Biochemist: A phenylalanine on a helix, with a tyrosine and a methionine nearby, marks the site on our target, a DUF7674 domain-containing protein from a Lachnospiraceae bacterium.

The target sequence is: MEMEYNELINDARKRIPEFDAEYRRQREEDILDADSGVHVVFAYAFVPIAVKAAESDDKNLQKEVFGFIEDMAKEKDKAVSEVCDFTVMEGLRDEVSEDILKPLLGRESLLSLSAVSGYMNAGG

The starting minibinder, 66 residues long, is: SPPMTPEDRRAFLEILGRARRAYYVQELRADPEGFAAELRASPAFRDIAGIHPEEALQLLLEEARQ

This is the structural model for those sequences.
């Protein structure tokens, strides 16, 4: 099943009720608007929910969030996989240690984490 | 397009992130004309740069020259 860049926000809202609630809140507070791009929406609304999932014992939230991340990481379309690599994974790595993240990640999202960590260390 | 304010610059760099910035700068150093063309066509870059795509690109090109 392929994800498409222009559907990512709607797909995440359908699969992750807590992300949908945060997206709605940020829309009501004029933090986000209808023209906010995918990377902006994921940076502002998705990443905080992913951090919360990683730092909690909420297994259902973890499955929803990290399953979605893995599905993005599997995509061959670079527009989608770049959301995973450089907006979501980088945002997570900034806030959550690799030891906490690695058990939550699947095969493709582990590769994404490794690449991001390499760039963060090289840029250092 | 309007000039990039200091606030716009900070927001751009924050969303861009350290890893993506390092990746883009590395690619621009290796192939400035080719990778610049890829960024201009990139949905990711356009989303992040907003109304300032050429100014955002020039920031990265300037960093690549250093």
């Amino acid at each position: 099943m392929e994800m498409e860049y222009n559907e990512l926000i709607n797909d995440a809202r359908k699969r992750i009720p807590e992300f949908d609630a945060e997206y709605r809140r940020q829309r009501e507070e004029d933090i986000l608007d209808a023209d906010s791009g995918v990377h902006v929406v994921f940076a502002y609304a998705f990443v905080p929910i992913a951090v919360k999932a990683a730092e909690s014992d909420d297994k259902n939230l973890q499955k929803e969030v990290f399953g979605f991340i893995e599905d993005m990481a599997k995509e061959k379309d670079k527009a989608v996989s770049e959301v995973c690599d450089f907006t979501v994974m980088e945002g997570l790595r900034d806030e959550v240690s690799e030891d906490i993240l690695k058990p939550l990640l699947g095969r493709e999202s582990l590769l994404s984490l490794s690449a991001v960590s390499g760039y963060m260390n090289a840029g250092g | 397009s309007p000039p990039m304010t200091p606030e716009d610059r900070r927001a751009f760099l924050e969303i861009l992130g350290r890893a993506r910035r390092a990746y883009y700068v590395q690619e621009l150093r290796a192939d400035p004309e080719g990778f610049a063309a890829e960024l201009r066509a990139s949905p990711a870059f356009r989303d992040i740069a907003g109304i300032h795509p050429e100014e955002a690109l020039q920031l990265l090109l300037e960093e690549a020259r250093q």

Structural biologist: That phenylalanine is the target's Phe86. Every structure and outcome here reflects a computer model's view of the interface, not an experimental measurement.

Biochemist: The opening round is R20S/Y23I, in the binder's second helix. Arg20 hydrogen-bonds to the target's His39, Thr87, Glu90 and Phe86 backbone, and Tyr23 rests on its Phe86 and Tyr119. Does the variant bind more tightly?

Structural biologist: No, predicted binding is weaker, with no reliable placement on the target. Shortening both side chains probably sacrifices polar reach and aromatic packing, though either could be responsible.

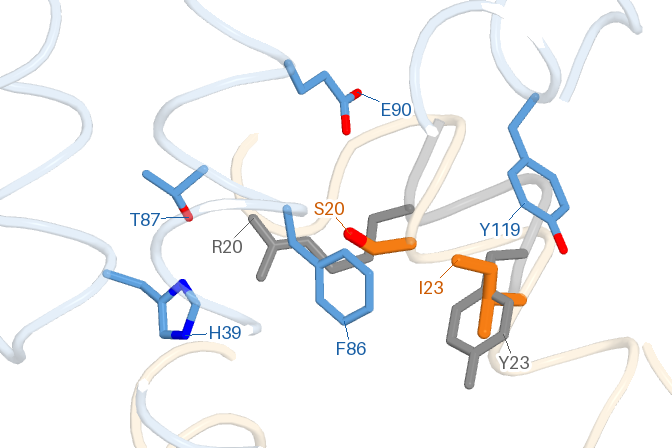
R20S/Y23I near the target's His39, Phe86 and Tyr119, with old side chains gray, new ones orange and target residues blue. Only one of the repeated predictions is pictured each time, with dashes for its possible hydrogen bonds; the description keeps to bonds found in a majority of the models.

Biochemist: In L16F/R20K, Arg20 changes along with Leu16, a first-helix residue that only grazes the target's Phe86 and Glu90. Does the binder attach better?

Structural biologist: It is predicted to attach less well, and its position is uncertain. Lysine keeps the charge but may not reproduce arginine's hydrogen bonds, or phenylalanine may crowd the site.

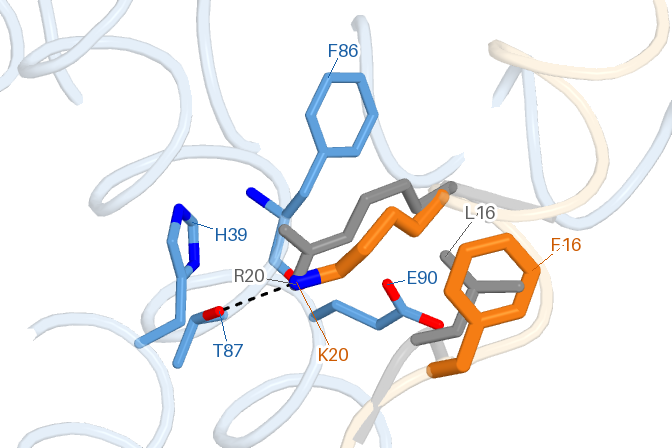
L16F/R20K near the target's His39, Phe86, Thr87 and Glu90.

Biochemist: Gln26, in the binder's second helix, has no lasting target contact. Would Q26L hurt the grip?

Structural biologist: No, modelled binding holds steady. Leucine reaches the target's Tyr119, but this presumably peripheral contact adds little, and we keep the starting design.

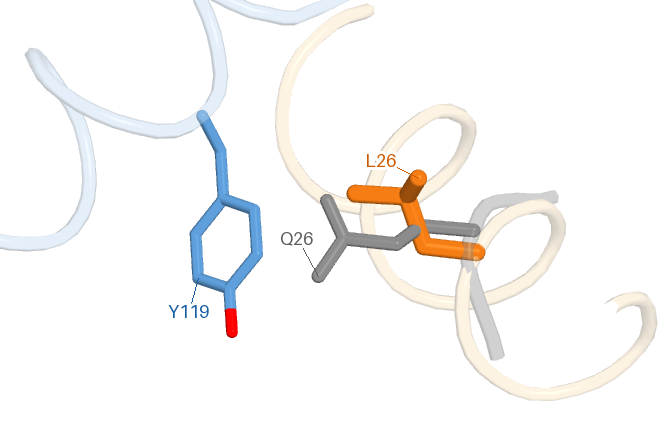
Q26L beside the target's Tyr119.

Biochemist: Arg18, on the same helix, forms a salt bridge with the target's Asp94 and bonds to its Glu90 through the backbone. What does R18E do to affinity?

Structural biologist: The prediction leaves it alone. Glutamate keeps the backbone bond and leans on the target's Met120. Since the charge can be reversed, the salt bridge appears dispensable.

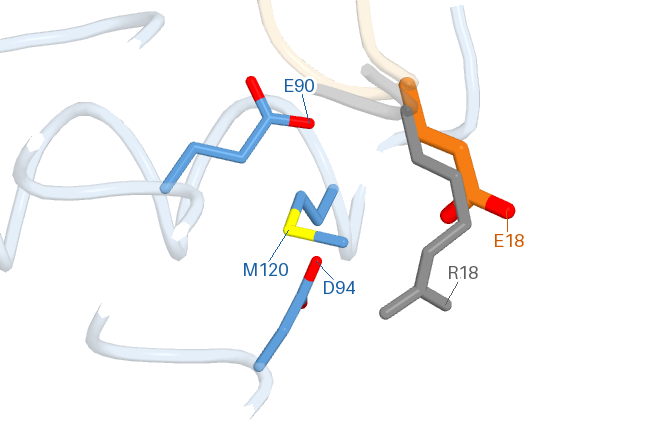
R18E with the target's Glu90, Asp94 and Met120.

Biochemist: Pro43, in the binder's fourth helix, lies against the target's Tyr5. Does P43L weaken binding?

Structural biologist: Computed binding looks unaffected. Leucine touches the target's Ala79 as well as Tyr5, while the binder's Arg20 loses its bond to the Phe86 backbone. Gain and loss may cancel.

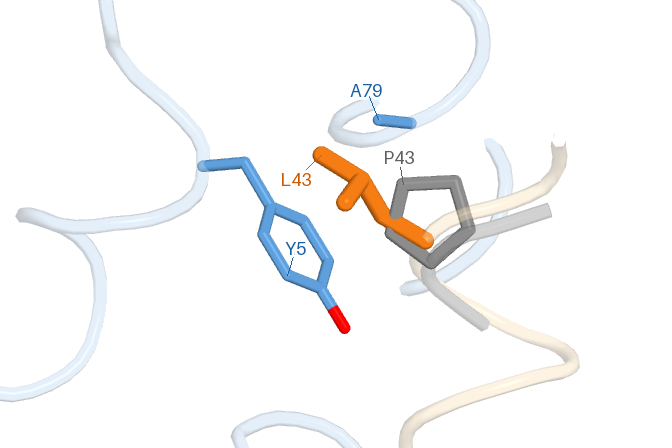
P43L against the target's Tyr5 and Ala79.

Biochemist: R18Y/R20K replaces both the arginine pairing with the target's Asp94 and the one bonding to its His39 and Thr87. Is binding tighter?

Structural biologist: No, it is predicted to be weaker, with no dependable pose. Lysine at 20 is shared with the earlier L16F/R20K setback, which makes it a suspect, but it never appears alone.

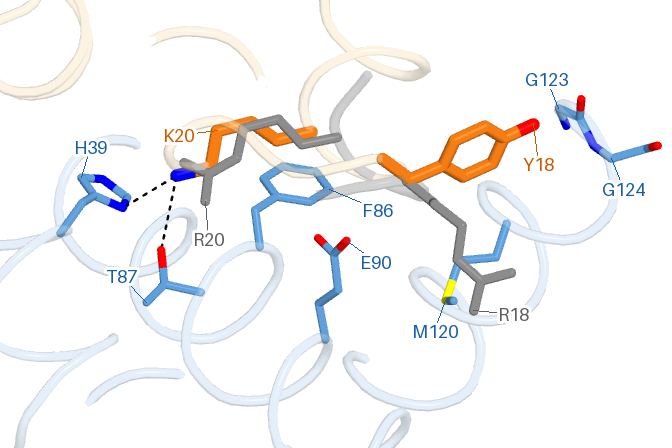
R18Y/R20K near the target's His39, Phe86, Glu90 and Met120.

Biochemist: The binder's Ala19 sits against the target's Phe86 and Glu90, with a backbone bond to the latter. Does it attach better after A19V?

Structural biologist: About as before, in the model. Valine keeps the Glu90 contacts and trades Phe86 for Tyr119, and the binder's Arg20 again loses its bond to the Phe86 backbone. The bulk seems to shift the packing without improving it.

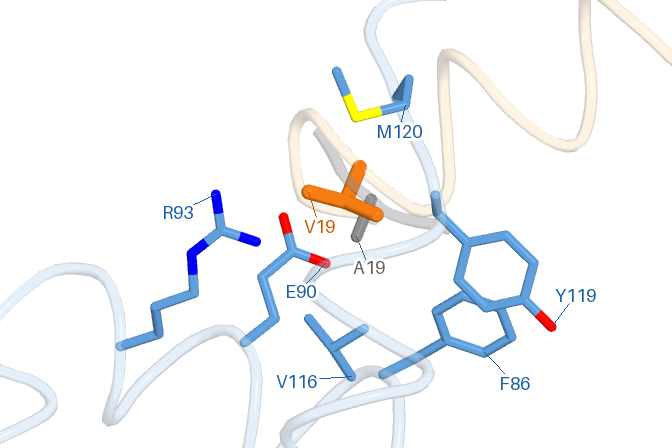
A19V among the target's Phe86, Glu90 and Tyr119.

Biochemist: R18Q/D47P removes the salt bridge to the target's Asp94 and changes Asp47 in the fourth helix, which touches the target's Gly37 and hydrogen-bonds to its Tyr5 and Val38 backbone. Would that hurt the grip?

Structural biologist: Predicted binding stays about level, but the pose is unreliable, so contacts cannot explain the tie. It is thin evidence that proline suits this helix, and the starting design stays.

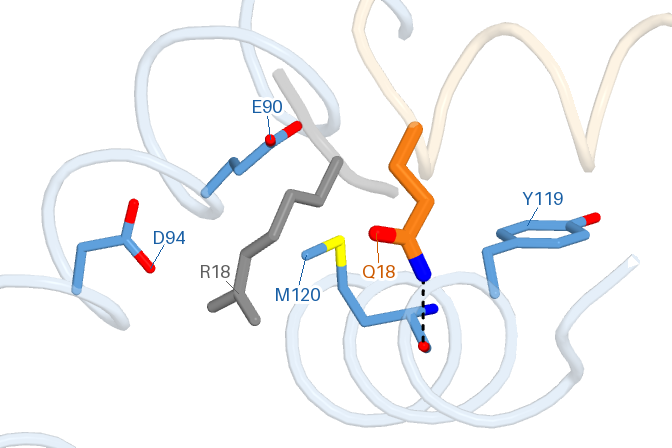
R18Q, part of R18Q/D47P, near the target's Glu90, Asp94 and Met120.

Biochemist: Next is A44S/Q58E. Ala44, in the binder's fourth helix, rests on the target's His39, while Gln58, in the fifth, makes no steady contact. What happens to affinity?

Structural biologist: Predicted affinity rises greatly, making this the best design so far. Ser44 hydrogen-bonds to the target's His39 and Glu82 and nestles against its Tyr5 and Ala79. The binder's Tyr24 now bonds to Glu82 too, and its Glu38 forms a salt bridge with the target's Lys78. Meanwhile, the binder's Ile15 and Asp47 slip off the target's Tyr44 and Gly37, respectively.

A small hydroxyl that satisfies polar neighbors in a tight space is the likely cause. Glu58 still has no steady contact, but it arrives with the serine and cannot be ruled out.

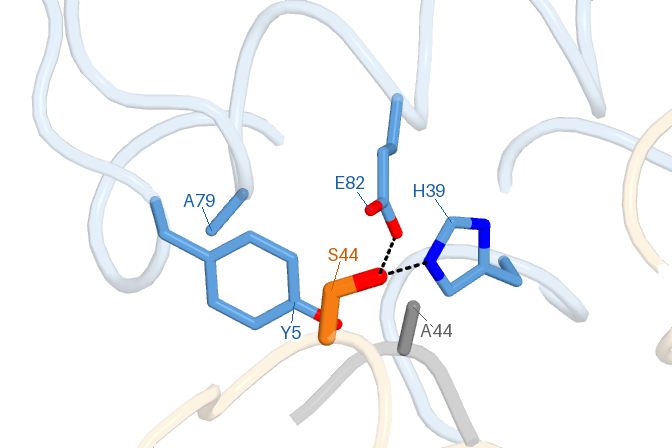
A44S with the target's Tyr5, His39, Ala79 and Glu82.

Biochemist: In that design, Arg20 still lies on the target's Phe86 and bonds to its backbone, His39 and Thr87. Does R20Q weaken binding?

Structural biologist: No, it strengthens predicted binding, and joins A44S/Q58E in the best design so far. Glutamine stays on Phe86 and hydrogen-bonds to the target's Glu82 instead, while the binder's Ala19 loses its backbone bond to Glu90. A shorter, neutral side chain may better suit the arrangement now centered on Glu82, so arginine is not essential here.

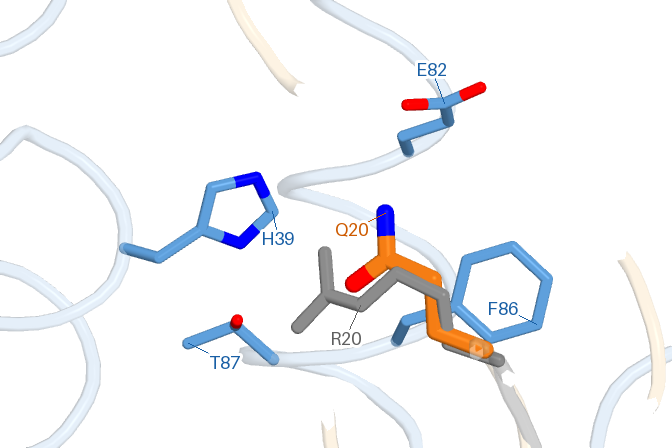
R20Q with the target's His39, Glu82, Phe86 and Thr87.

Biochemist: Now the binder's Arg18 leans on the target's Met120, and its Tyr23 spans the target's Glu82, Phe86 and Tyr119. Does R18F/Y23L bind more tightly?

Structural biologist: No, modelled binding is far weaker. Phe18 touches the target's Met120 and Gly123, but Leu23 keeps only Phe86 and Tyr119, and the binder's Ala22 leaves Tyr119. I suspect leucine cannot replace the broad ring, though Phe18 may share the blame.

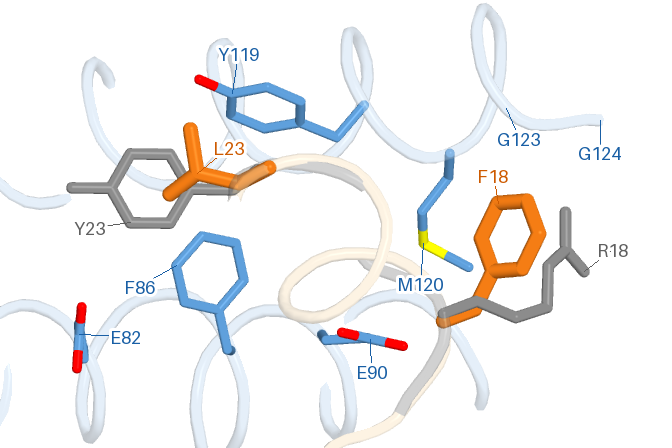
R18F/Y23L near the target's Glu82, Phe86, Tyr119 and Met120.

Biochemist: The binder's Asp47 currently touches the target's Tyr5 and Gly37 and bonds to Tyr5 and the Val38 backbone. Is attachment better after D47A?

Structural biologist: It is predicted to be much worse, with no trustworthy pose. Alanine cannot accept those hydrogen bonds, which probably anchor this helix. The earlier tie with proline is against the weaker starting design, where there may be less to lose.

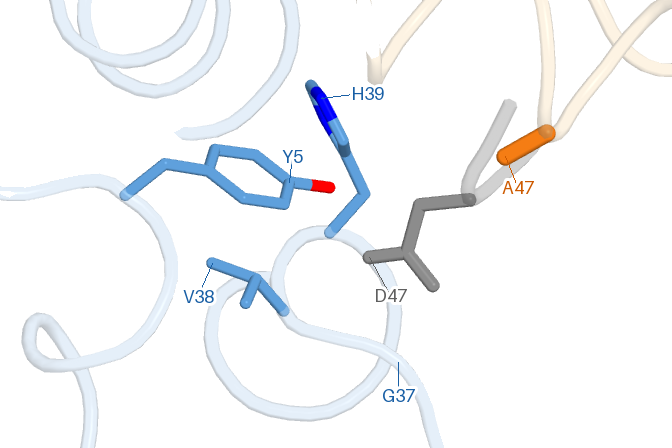
D47A near the target's Tyr5, Gly37, Val38 and His39.

Biochemist: M4F/Q20M changes Met4, in a binder loop with no steady contact, and Gln20, which meets the target's Glu82 and Phe86. Would it hurt the grip?

Structural biologist: No, binding is expected to hold steady. Phe4 finds no lasting partner, and Met20 lies against the target's His39 and Phe86. Packing may make up for the lost hydrogen bond. We keep glutamine.

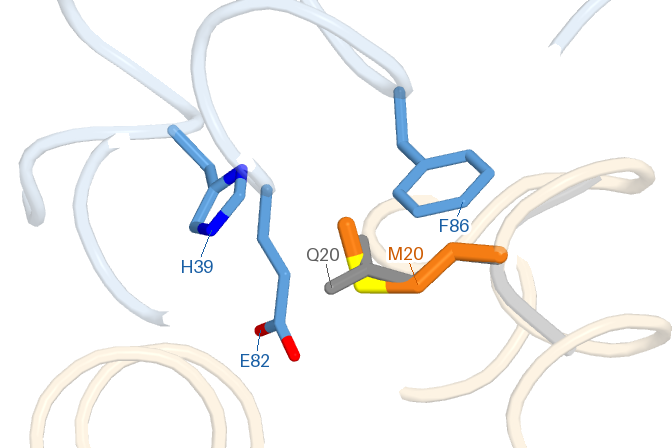
Q20M, part of M4F/Q20M, with the target's His39, Glu82 and Phe86.

Biochemist: The binder's Ser44 sits against the target's Tyr5 and Ala79, bonded to its His39 and Glu82. What does S44K do to affinity?

Structural biologist: It sharply reduces predicted affinity, and the binder has no clear placement. Lysine could in principle pair with Glu82, but is probably too long for this space.

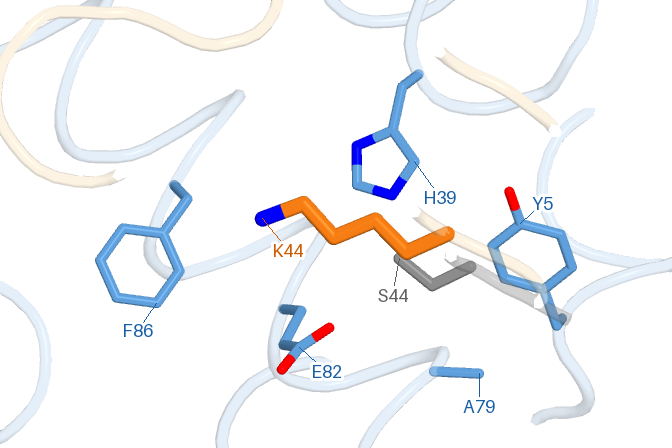
S44K among the target's Tyr5, His39, Ala79 and Glu82.

Biochemist: Q20L/R21H replaces the glutamine contacting the target's Glu82 and Phe86, plus its neighbor Arg21, which has no steady partner. Does it weaken binding?

Structural biologist: Computed binding looks unaffected, so the design stays as it is. Leu20 rests on Glu82 and Phe86, His21 makes no lasting contact, and the binder's Ala22 leaves the target's Tyr119. As with methionine, covering Phe86 seems to serve without a hydrogen bond.

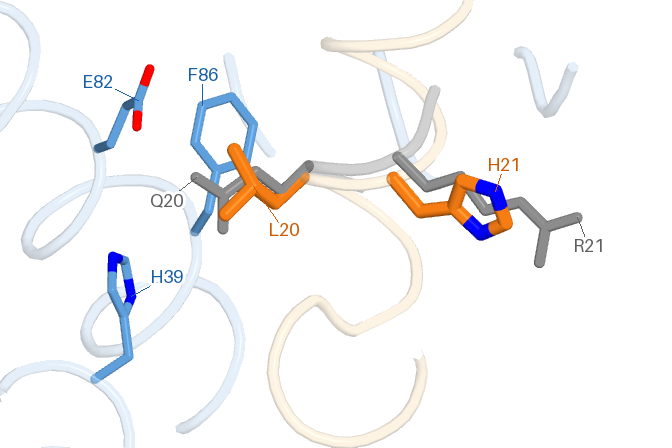
Q20L/R21H near the target's His39, Glu82 and Phe86.

Biochemist: The binder's Ala19 now touches the target's Phe86 and Met120, while its Tyr23 covers Glu82, Phe86 and Tyr119. Does A19V/Y23M bind more tightly?

Structural biologist: No, it is far weaker in the prediction. Val19 meets the target's Phe86, Glu90 and Tyr119, and the binder's Gln26 gains a bond to Tyr119, but Met23, like leucine, misses Glu82. Valine alone is neutral in the starting design, which points toward the lost tyrosine, although the background differs.

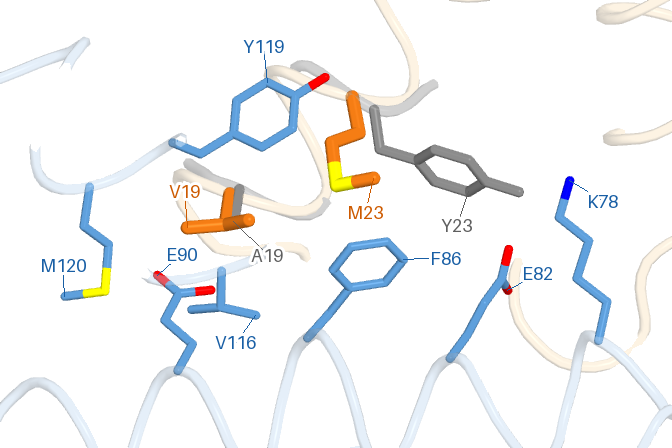
A19V/Y23M near the target's Glu82, Phe86, Tyr119 and Met120.

Biochemist: S1Q/S44E changes the binder's N-terminal serine, which has no steady contact, and the serine bonded to the target's His39 and Glu82. Does it attach better?

Structural biologist: Much less well, according to the model, which finds no convincing pose. Glutamate at 44 would put a negative charge beside Glu82. Since lysine also fares badly there, size may be the shared problem, though S1Q is not separated out.

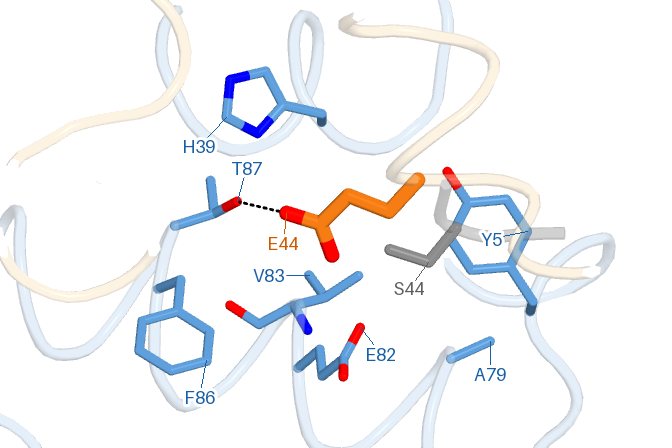
S44E, part of S1Q/S44E, among the target's Tyr5, His39, Ala79 and Glu82.

Biochemist: D47M/I48Y alters the binder's aspartate bonded to the target's Tyr5 and Val38, and the adjacent isoleucine resting on the target's His39. Would it hurt the grip?

Structural biologist: Yes, predicted binding weakens greatly, and the pose is uncertain. Losing the aspartate could be enough, as D47A suggests, so tyrosine's own effect is unknown.

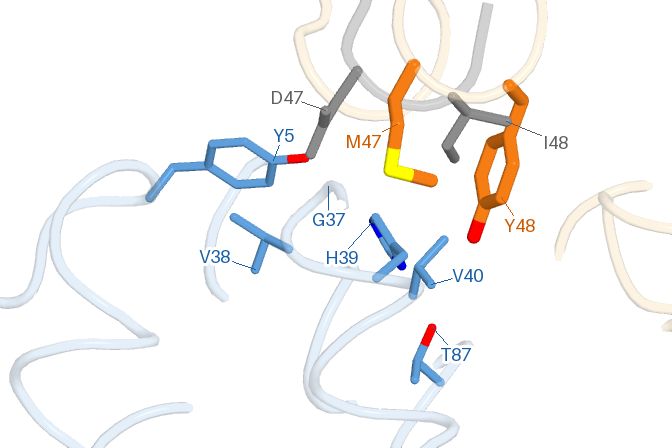
D47M/I48Y near the target's Tyr5, Gly37, Val38 and His39.

Biochemist: Which design comes out best overall?

Structural biologist: The one carrying R20Q/A44S/Q58E. It has a confidently modelled interface and is predicted to bind far better than the start.

Its sequence is: SPPMTPEDRRAFLEILGRAQRAYYVQELRADPEGFAAELRASPSFRDIAGIHPEEALELLLEEARQ

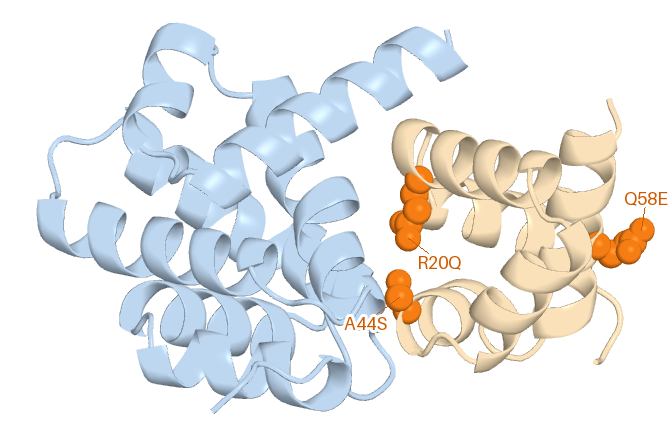
The final complex, with the target pale blue, the binder pale orange and side chains that differ from the start as orange spheres.

Biochemist: So what does this target want from a binder?

Structural biologist: The predictions favor two helices working together. The binder's fourth helix offers a small hydroxyl at 44 for the target's His39 and Glu82, and aspartate at 47 for its Tyr5 and Val38 backbone. The second helix covers the target's Phe86, with tyrosine at 23 also reaching Glu82 and Tyr119, and a neutral, medium-sized residue at 20: glutamine, or about equally methionine or leucine. The binder's Tyr24 and Glu38 appear to add support at the target's Glu82 and Lys78, though neither is varied.

The predictions argue against long, charged side chains at 44 and against removing the carboxylate at 47. Less directly, since those substitutions come in pairs, they disfavor lysine at 20 and aliphatic replacements for Tyr23. Extra hydrophobic bulk at 19, 26 or 43 brings no predicted gain in the starting design.